# Side-chain changes in a minibinder against a Sutterellaceae head-tail connector protein

The starting design is an 82-residue helical minibinder that lays its third and fourth helices against its target, a head-tail connector protein from Sutterellaceae.

Target sequence: MSDYKSNPLVSVKELCDYVRCEPGIDDDLLSSLALAATGQCQHYVTREELTVGGTDGGKFPAITEPQFAQIQLWIKAHVAYWYNHRESAGQKLEIQPSVKYLLDSVRTYD

Starting binder sequence: SEDEEAIQILKDAILSIRDAGEISEEQYQSLIEFIDTSKRLRRFFVRFGMIIKRSQKKGRSVKDITRTAIGFLLWRIEEANQ

Computed backbone of the complex, before any changes:
Amino acid sequence: MSDYKSNPLVSVKELCDYVRCEPGIDDDLLSSLALAATGQCQHYVTREELTVGGTDGGKFPAITEPQFAQIQLWIKAHVAYWYNHRESAGQKLEIQPSVKYLLDSVRTYD
Amino acid sequence: SEDEEAIQILKDAILSIRDAGEISEEQYQSLIEFIDTSKRLRRFFVRFGMIIKRSQKKGRSVKDITRTAIGFLLWRIEEANQ
């Protein structure tokens, strides 16, 4: 299965910029969160291929550039959400409601 | 096994966060139960445990890493409950 470990959907540098962390400090942690988010995304949309043009061997319509941007934003938002708990472990942090719907256009039902 | 050691390291780190008063006993029990029962996320439990292990070897604080792991796990538990 595509796990995007060596070619992630959102780079560690981009994630680090998004959460405003010092480069090199939490790269492994951010990479692990990105892999977790990618796996959750694949599960939610029931697709292995999440990049532009991906069809899962012709099973689904090709992912478009806007859909890929929605996938990337979903990943960034969730990584940031989990990463921000490093300062208040037991507190409920808020994620923007609109983020919850980002994957709806990609999700397919058979 | 190395995977079981990594998972135990994660559990011990979470216990330390509970002992420091940062999460409730109820949150702690939910986290442990989820780690013990969620086969689908086993790779992520191992990975977090290995990150903690590497940080301990470098003499760095593991609390930030553990709090992040707790954030992911609590989020995932909430998603499962809808």

From helix 3, binder Phe44 and Phe48 cover a hydrophobic strip formed by target Leu29, Leu33, Leu35 and Ala36, while binder Arg54 pairs with target Asp28. From helix 4, binder Thr68, Phe72 and Trp75 extend the contact toward target Gln40 and Trp82. Binder Ile23 and Gln27 meet a target loop at Ala89 and Gly90.

None of these binders has been made or assayed, so every structure and outcome is computed. Each variant is compared with the parent sequence, meaning the best design up to that point.

## Thr68→Phe

With Thr68→Phe in helix 4, the modelled interaction gets weaker. The threonine rests against target Leu29 and Leu33, whereas the variant cannot be placed reliably on the target. A phenyl ring is probably too bulky for this spot, and threonine stays.

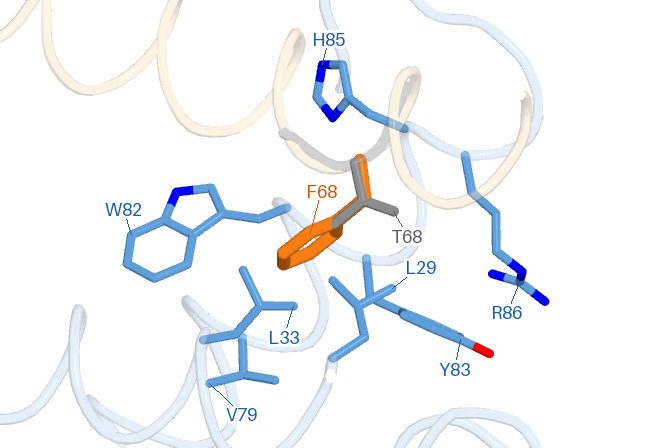
Thr68→Phe is laid onto the parent pose near target Leu29, Leu33, Trp82, Tyr83 and Arg86, with the old side chain gray, the new one orange and target residues blue. The close-ups each come from a single predicted structure, whose polar contacts are dashed; some don't hold up in repeat predictions, and the text doesn't count them.

## Arg47→Tyr

The helix 3 variant Arg47→Tyr underperforms in silico and is dropped. The arginine touches target Ser32 and lies close to the like charge of target Lys5. Removing that repulsion might seem helpful, but tyrosine leaves the binding mode uncertain, perhaps because a rigid ring fits less easily than a flexible chain.

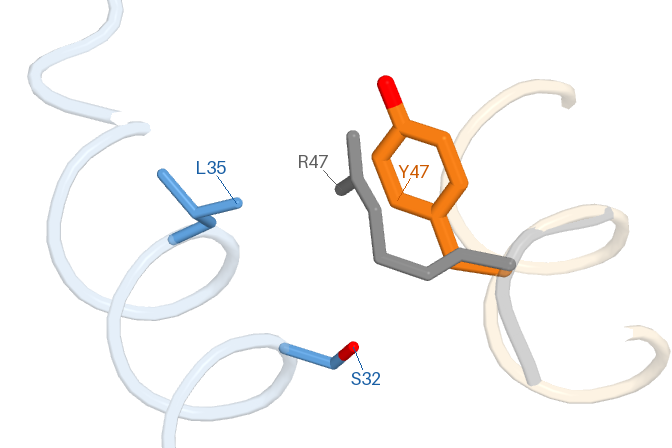
Arg47→Tyr is overlaid on the parent pose beside target Ser32 and Leu35.

## Trp75→Tyr

Trp75→Tyr, in helix 4, makes the modelled interaction stronger. Tryptophan lies against target Gln40, His78, Tyr81 and Trp82. Tyrosine keeps the aromatic contacts and hydrogen-bonds to Gln40 and His78, so a smaller ring with a hydroxyl seems to suit this partly polar patch. Elsewhere, binder Arg47 gains a hydrogen bond to target Ser32, as does binder Thr68 to the backbone of target Tyr83. The change is carried forward.

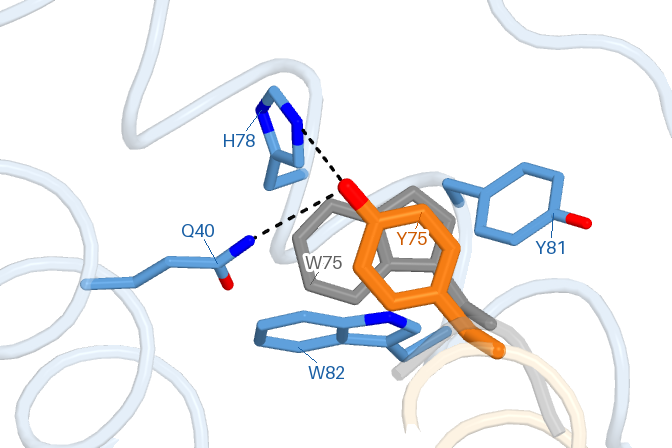
Trp75→Tyr is shown among target Gln40, His78, Tyr81 and Trp82.

## Phe72→Ser

One turn back along helix 4, Phe72→Ser outperforms the parent sequence in silico by a wide margin. Phenylalanine spans target Ala36 and Trp82; serine touches only Ala36, and the binder shifts. Binder Phe48 picks up target Ser32 and Leu35. Binder Arg47 also reaches Leu35 and escapes target Lys5, although it gives up its hydrogen bond to Ser32, and binder Phe44 leaves Ala36.

The likely explanation is that a very small side chain lets the helices settle into a better position. Ser72 joins Tyr75 in the parent sequence.

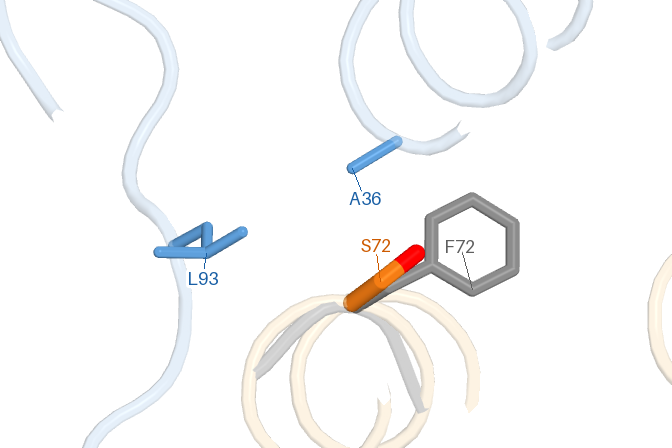
Phe72→Ser appears with target Ala36 and Leu93, the old binder laid onto the new pose.

## Leu74→Phe

The modelled interaction gets much weaker with Leu74→Phe in helix 4. Leucine leans on the target loop at Gly90 and Lys92, and with phenylalanine no dependable arrangement emerges. The loop may accommodate a branched aliphatic chain more easily than a broad ring. Leucine is retained.

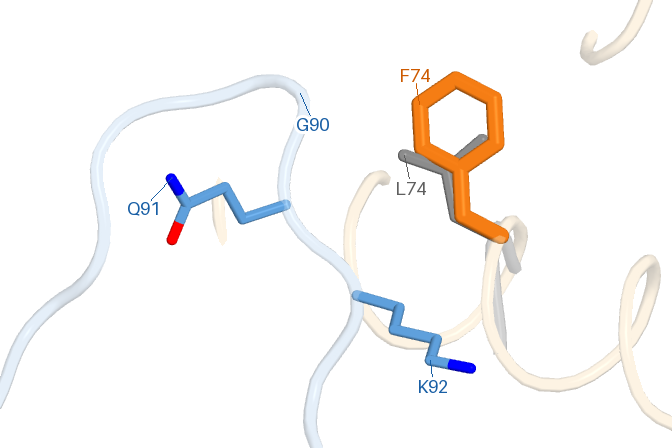
Leu74→Phe is superimposed on the parent pose next to target Gly90, Gln91 and Lys92.

## Thr68→Val

Thr68→Val underperforms badly in silico and is set aside. In the current pose, threonine sits against target Ser32 and Leu33. Valine instead meets target Leu33, Trp82, Arg86 and Leu93 as the binder moves. New contacts form with target His43 and Glu48, but binder Phe44 loses target Leu35, binder Phe48 loses target Ser32, and binder Arg43 loses its salt bridge to target Asp3. Since valine is nearly the same size as threonine, the hydroxyl probably matters here.

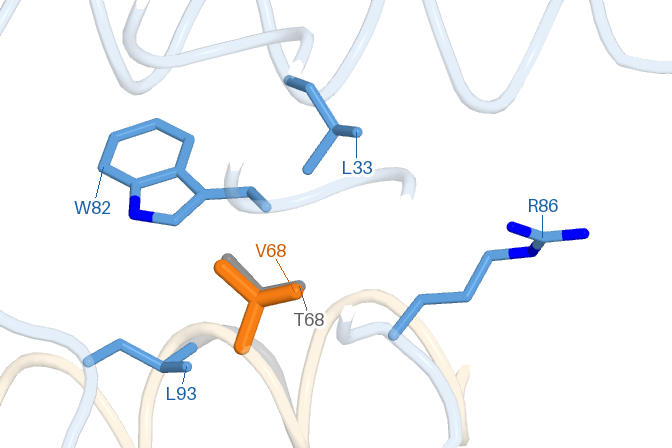
Thr68→Val is drawn with target Leu33, Trp82, Arg86 and Leu93, the old binder laid onto the new pose.

## Ser38→Asn

Ser38→Asn, in a binder loop, greatly weakens the modelled interaction and is not kept. Neither residue makes a lasting contact with the target. Even so, binder Arg43, Arg60 and Ser72 lose their respective contacts with target Asp3, the Ile25 backbone and Ala36. An altered loop shape is possible, but the local contacts do not explain the result.

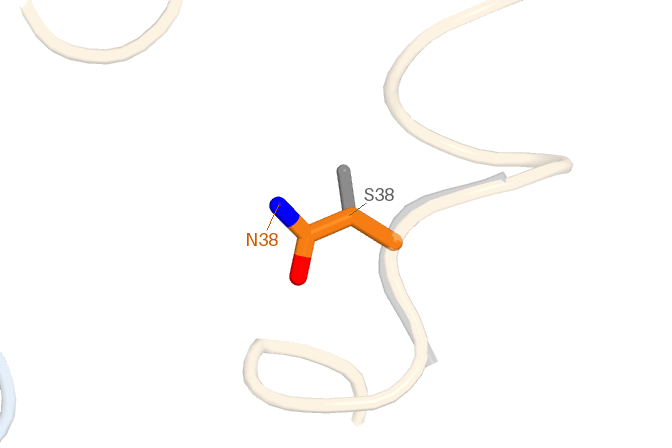
Ser38→Asn is shown with the old binder laid onto the new pose and no target residue near enough to draw.

## Arg54→Glu

The charge reversal Arg54→Glu in helix 3 leaves the modelled interaction far weaker. Arginine forms a salt bridge with target Asp28 and a hydrogen bond with target Ser31. The variant has no trustworthy pose, plausibly because its carboxylate would face that of Asp28. The parent sequence stands.

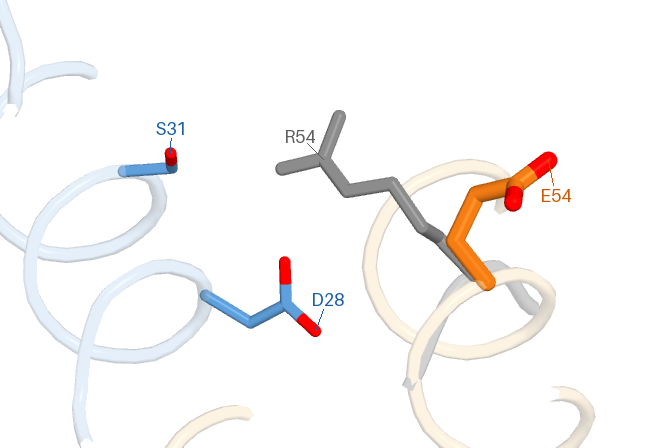
Arg54→Glu is placed on the parent pose opposite target Asp28 and Ser31.

## Glu79→Val

Near the end of helix 4, Glu79→Val performs about as well as the parent sequence in silico. Glutamate both touches and hydrogen-bonds to target His43. Valine keeps only the packing, and the salt bridge from binder Arg43 to target Asp3 also goes, which suggests that neither polar contact is essential. With nothing gained, glutamate stays.

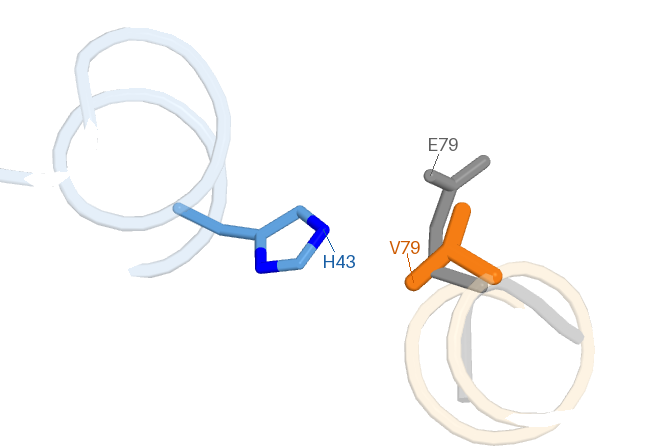
Glu79→Val is seen beside target His43.

## Lys58→Arg

Lys58→Arg in helix 3 leaves the modelled interaction essentially unchanged. Either side chain forms a salt bridge with target Asp28, so the two cations appear interchangeable. Binder Arg60 loses its hydrogen bond to the backbone of target Ile25 at no evident cost. The parent sequence keeps lysine.

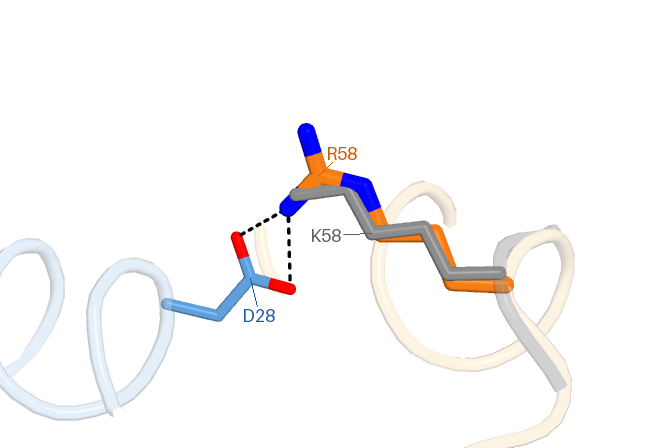
Lys58→Arg is pictured with target Asp28.

## Asp64→Glu

The helix 4 change Asp64→Glu comes out level in silico and is not adopted. Both residues touch target Leu29. The longer glutamate reaches a salt bridge with target Arg86, but it also approaches the negative charge of target Asp26, and binder Arg43 parts from target Asp3. These effects may simply cancel.

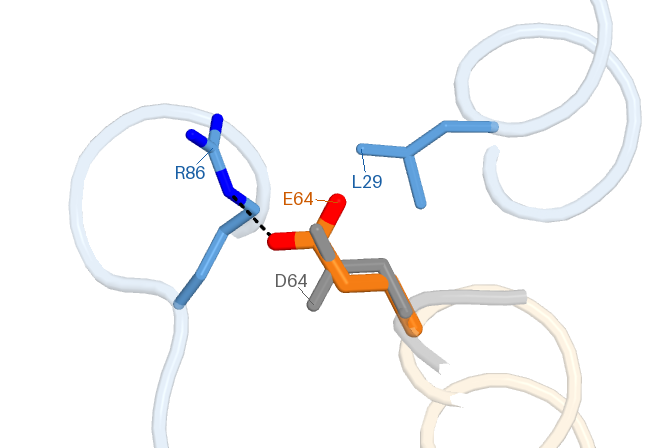
Asp64→Glu appears alongside target Leu29 and Arg86.

## Phe48→Leu

With Phe48→Leu in helix 3, the variant heavily underperforms in silico. Phenylalanine spreads across target Ser32, Leu35 and Ala36, while leucine reaches only Leu35. Binder Phe44 gains contact with Ala36, but binder Ser72 loses it. The breadth of the ring seems necessary to cover this stretch of the target helix, and phenylalanine remains.

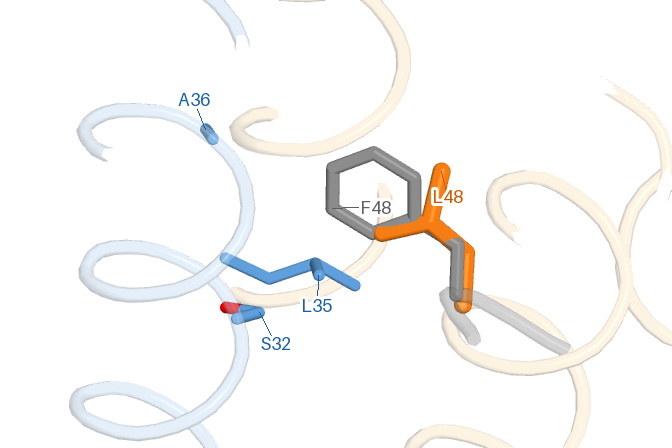
Phe48→Leu is shown against target Ser32, Leu35 and Ala36.

## Arg67→Ala

Trimming a helix 4 side chain with Arg67→Ala makes the modelled interaction much weaker. Arginine lies against target Ala89, and without it the binder's placement becomes uncertain. Its length, or its charge near target Glu87, may help hold that loop, though the Ala89 contact alone hardly explains so large a loss. The change is discarded.

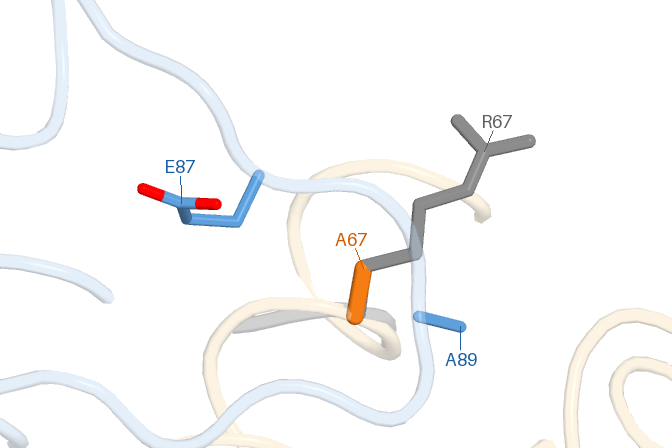
Arg67→Ala is laid over the parent pose near target Glu87 and Ala89.

## Ser72→Thr

Ser72→Thr falls far behind the parent sequence in silico. Serine fits against target Ala36, whereas the threonine variant finds no convincing binding mode. Taken with the earlier result for phenylalanine, this suggests a space too tight even for an extra methyl group. Serine is kept.

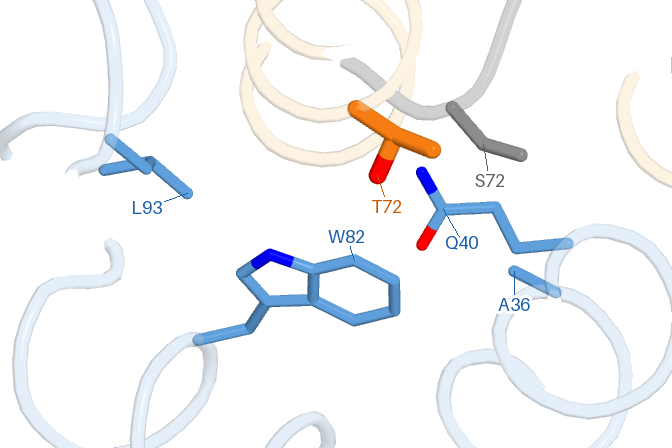
Ser72→Thr is drawn among target Ala36, Gln40, Trp82 and Leu93.

## Arg76→Phe

The modelled interaction gets stronger with Arg76→Phe in helix 4. Arginine touches only target His43, while phenylalanine also covers target Gly39 and Gln40. Glycine leaves an open patch on a helix, which probably suits a flat ring. In addition, binder Ser72 gains a hydrogen bond to target Gln40, binder Tyr75 meets target His43, and binder Phe44 regains target Ala36. This variant becomes the parent sequence.

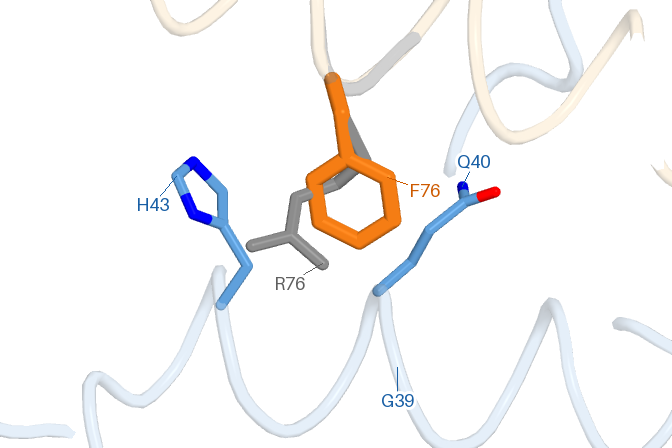
Arg76→Phe is shown facing target Gly39, Gln40 and His43.

## Glu79→Phe

Glu79→Phe underperforms sharply in silico and is left out. Glutamate still rests on target His43 and hydrogen-bonds to it, but the variant cannot be positioned with any certainty. Valine was tolerated here in an earlier parent sequence, so bulk is a likelier cause than the lost hydrogen bond, especially with binder Phe76 now against the same histidine.

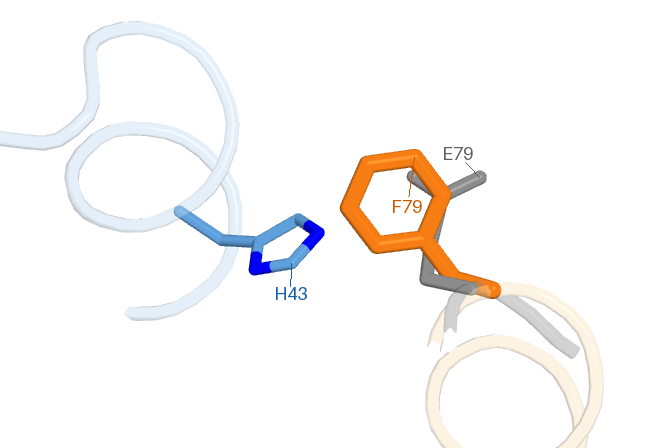
Glu79→Phe is overlaid on the parent pose beside target His43.

## Arg54→Asn

Arg54→Asn makes little difference to the modelled interaction. Asparagine gives up the salt bridge to target Asp28 and the hydrogen bond to target Ser31, and only grazes Asp28. Those bonds appear dispensable, perhaps because binder Lys58 also pairs with Asp28. This points to repulsion as the trouble with glutamate at this position. Arginine stays.

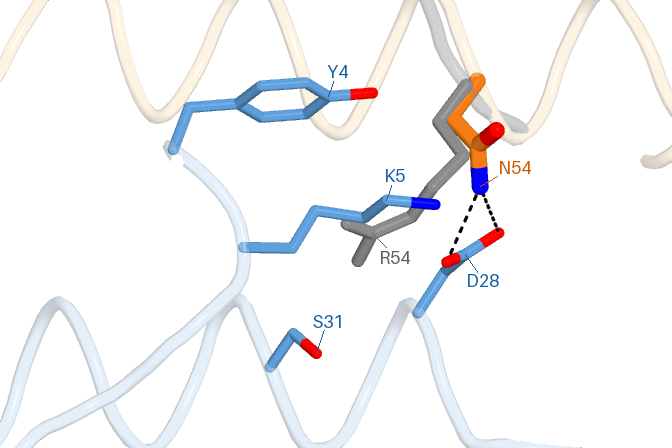
Arg54→Asn is pictured with target Tyr4, Lys5, Asp28 and Ser31.

## The resulting design and what the target asks for

The best design of the run carries Phe72→Ser, Trp75→Tyr and Arg76→Phe. It far outperforms the starting design in silico, and its interface is predicted with confidence.

Final binder sequence: SEDEEAIQILKDAILSIRDAGEISEEQYQSLIEFIDTSKRLRRFFVRFGMIIKRSQKKGRSVKDITRTAIGSLLYFIEEANQ

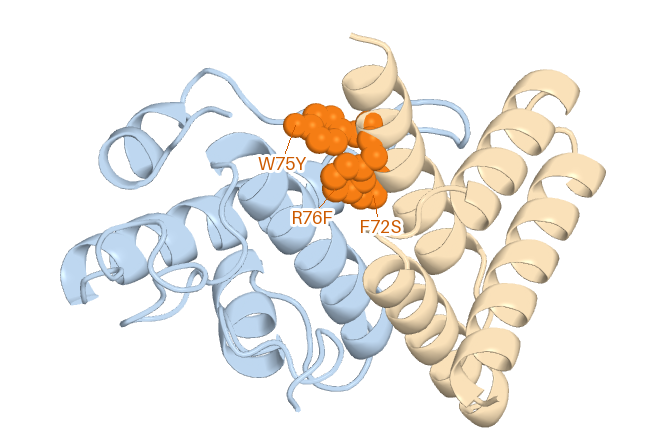
The whole final complex is shown with the target pale blue, the binder pale orange and the side chains that differ from the start as orange spheres.

The predictions favor a binder that fits closely along the target helix from Asp28 to His43. On helix 3, binder Phe44 and Phe48 cover the surface around target Leu35 and Ala36, and leucine is a poor substitute at position 48. On helix 4, the preference is for small polar residues where the helices meet: threonine at 68, against target Ser32 and Leu33, and serine at 72, against target Ala36 and Gln40.

Farther along, aromatic rings are favored. Binder Phe76 lies over target Gly39, and binder Tyr75 ends up against target Gln40, His43 and Ile95, away from its earlier aromatic partners. Binder Leu74 and Arg67 are best kept against the target loop from Ala89 to Lys92.

The edges look more forgiving. Binder position 58 accepts lysine or arginine, 54 arginine or asparagine, 64 either acid, and 79 glutamate or valine. The predictions argue against a negative charge facing target Asp28, against aromatic rings at binder positions 47, 68, 74 and 79, and against going larger than serine at 72. They also favor keeping serine over asparagine at binder position 38, even though it has no steady contact with the target.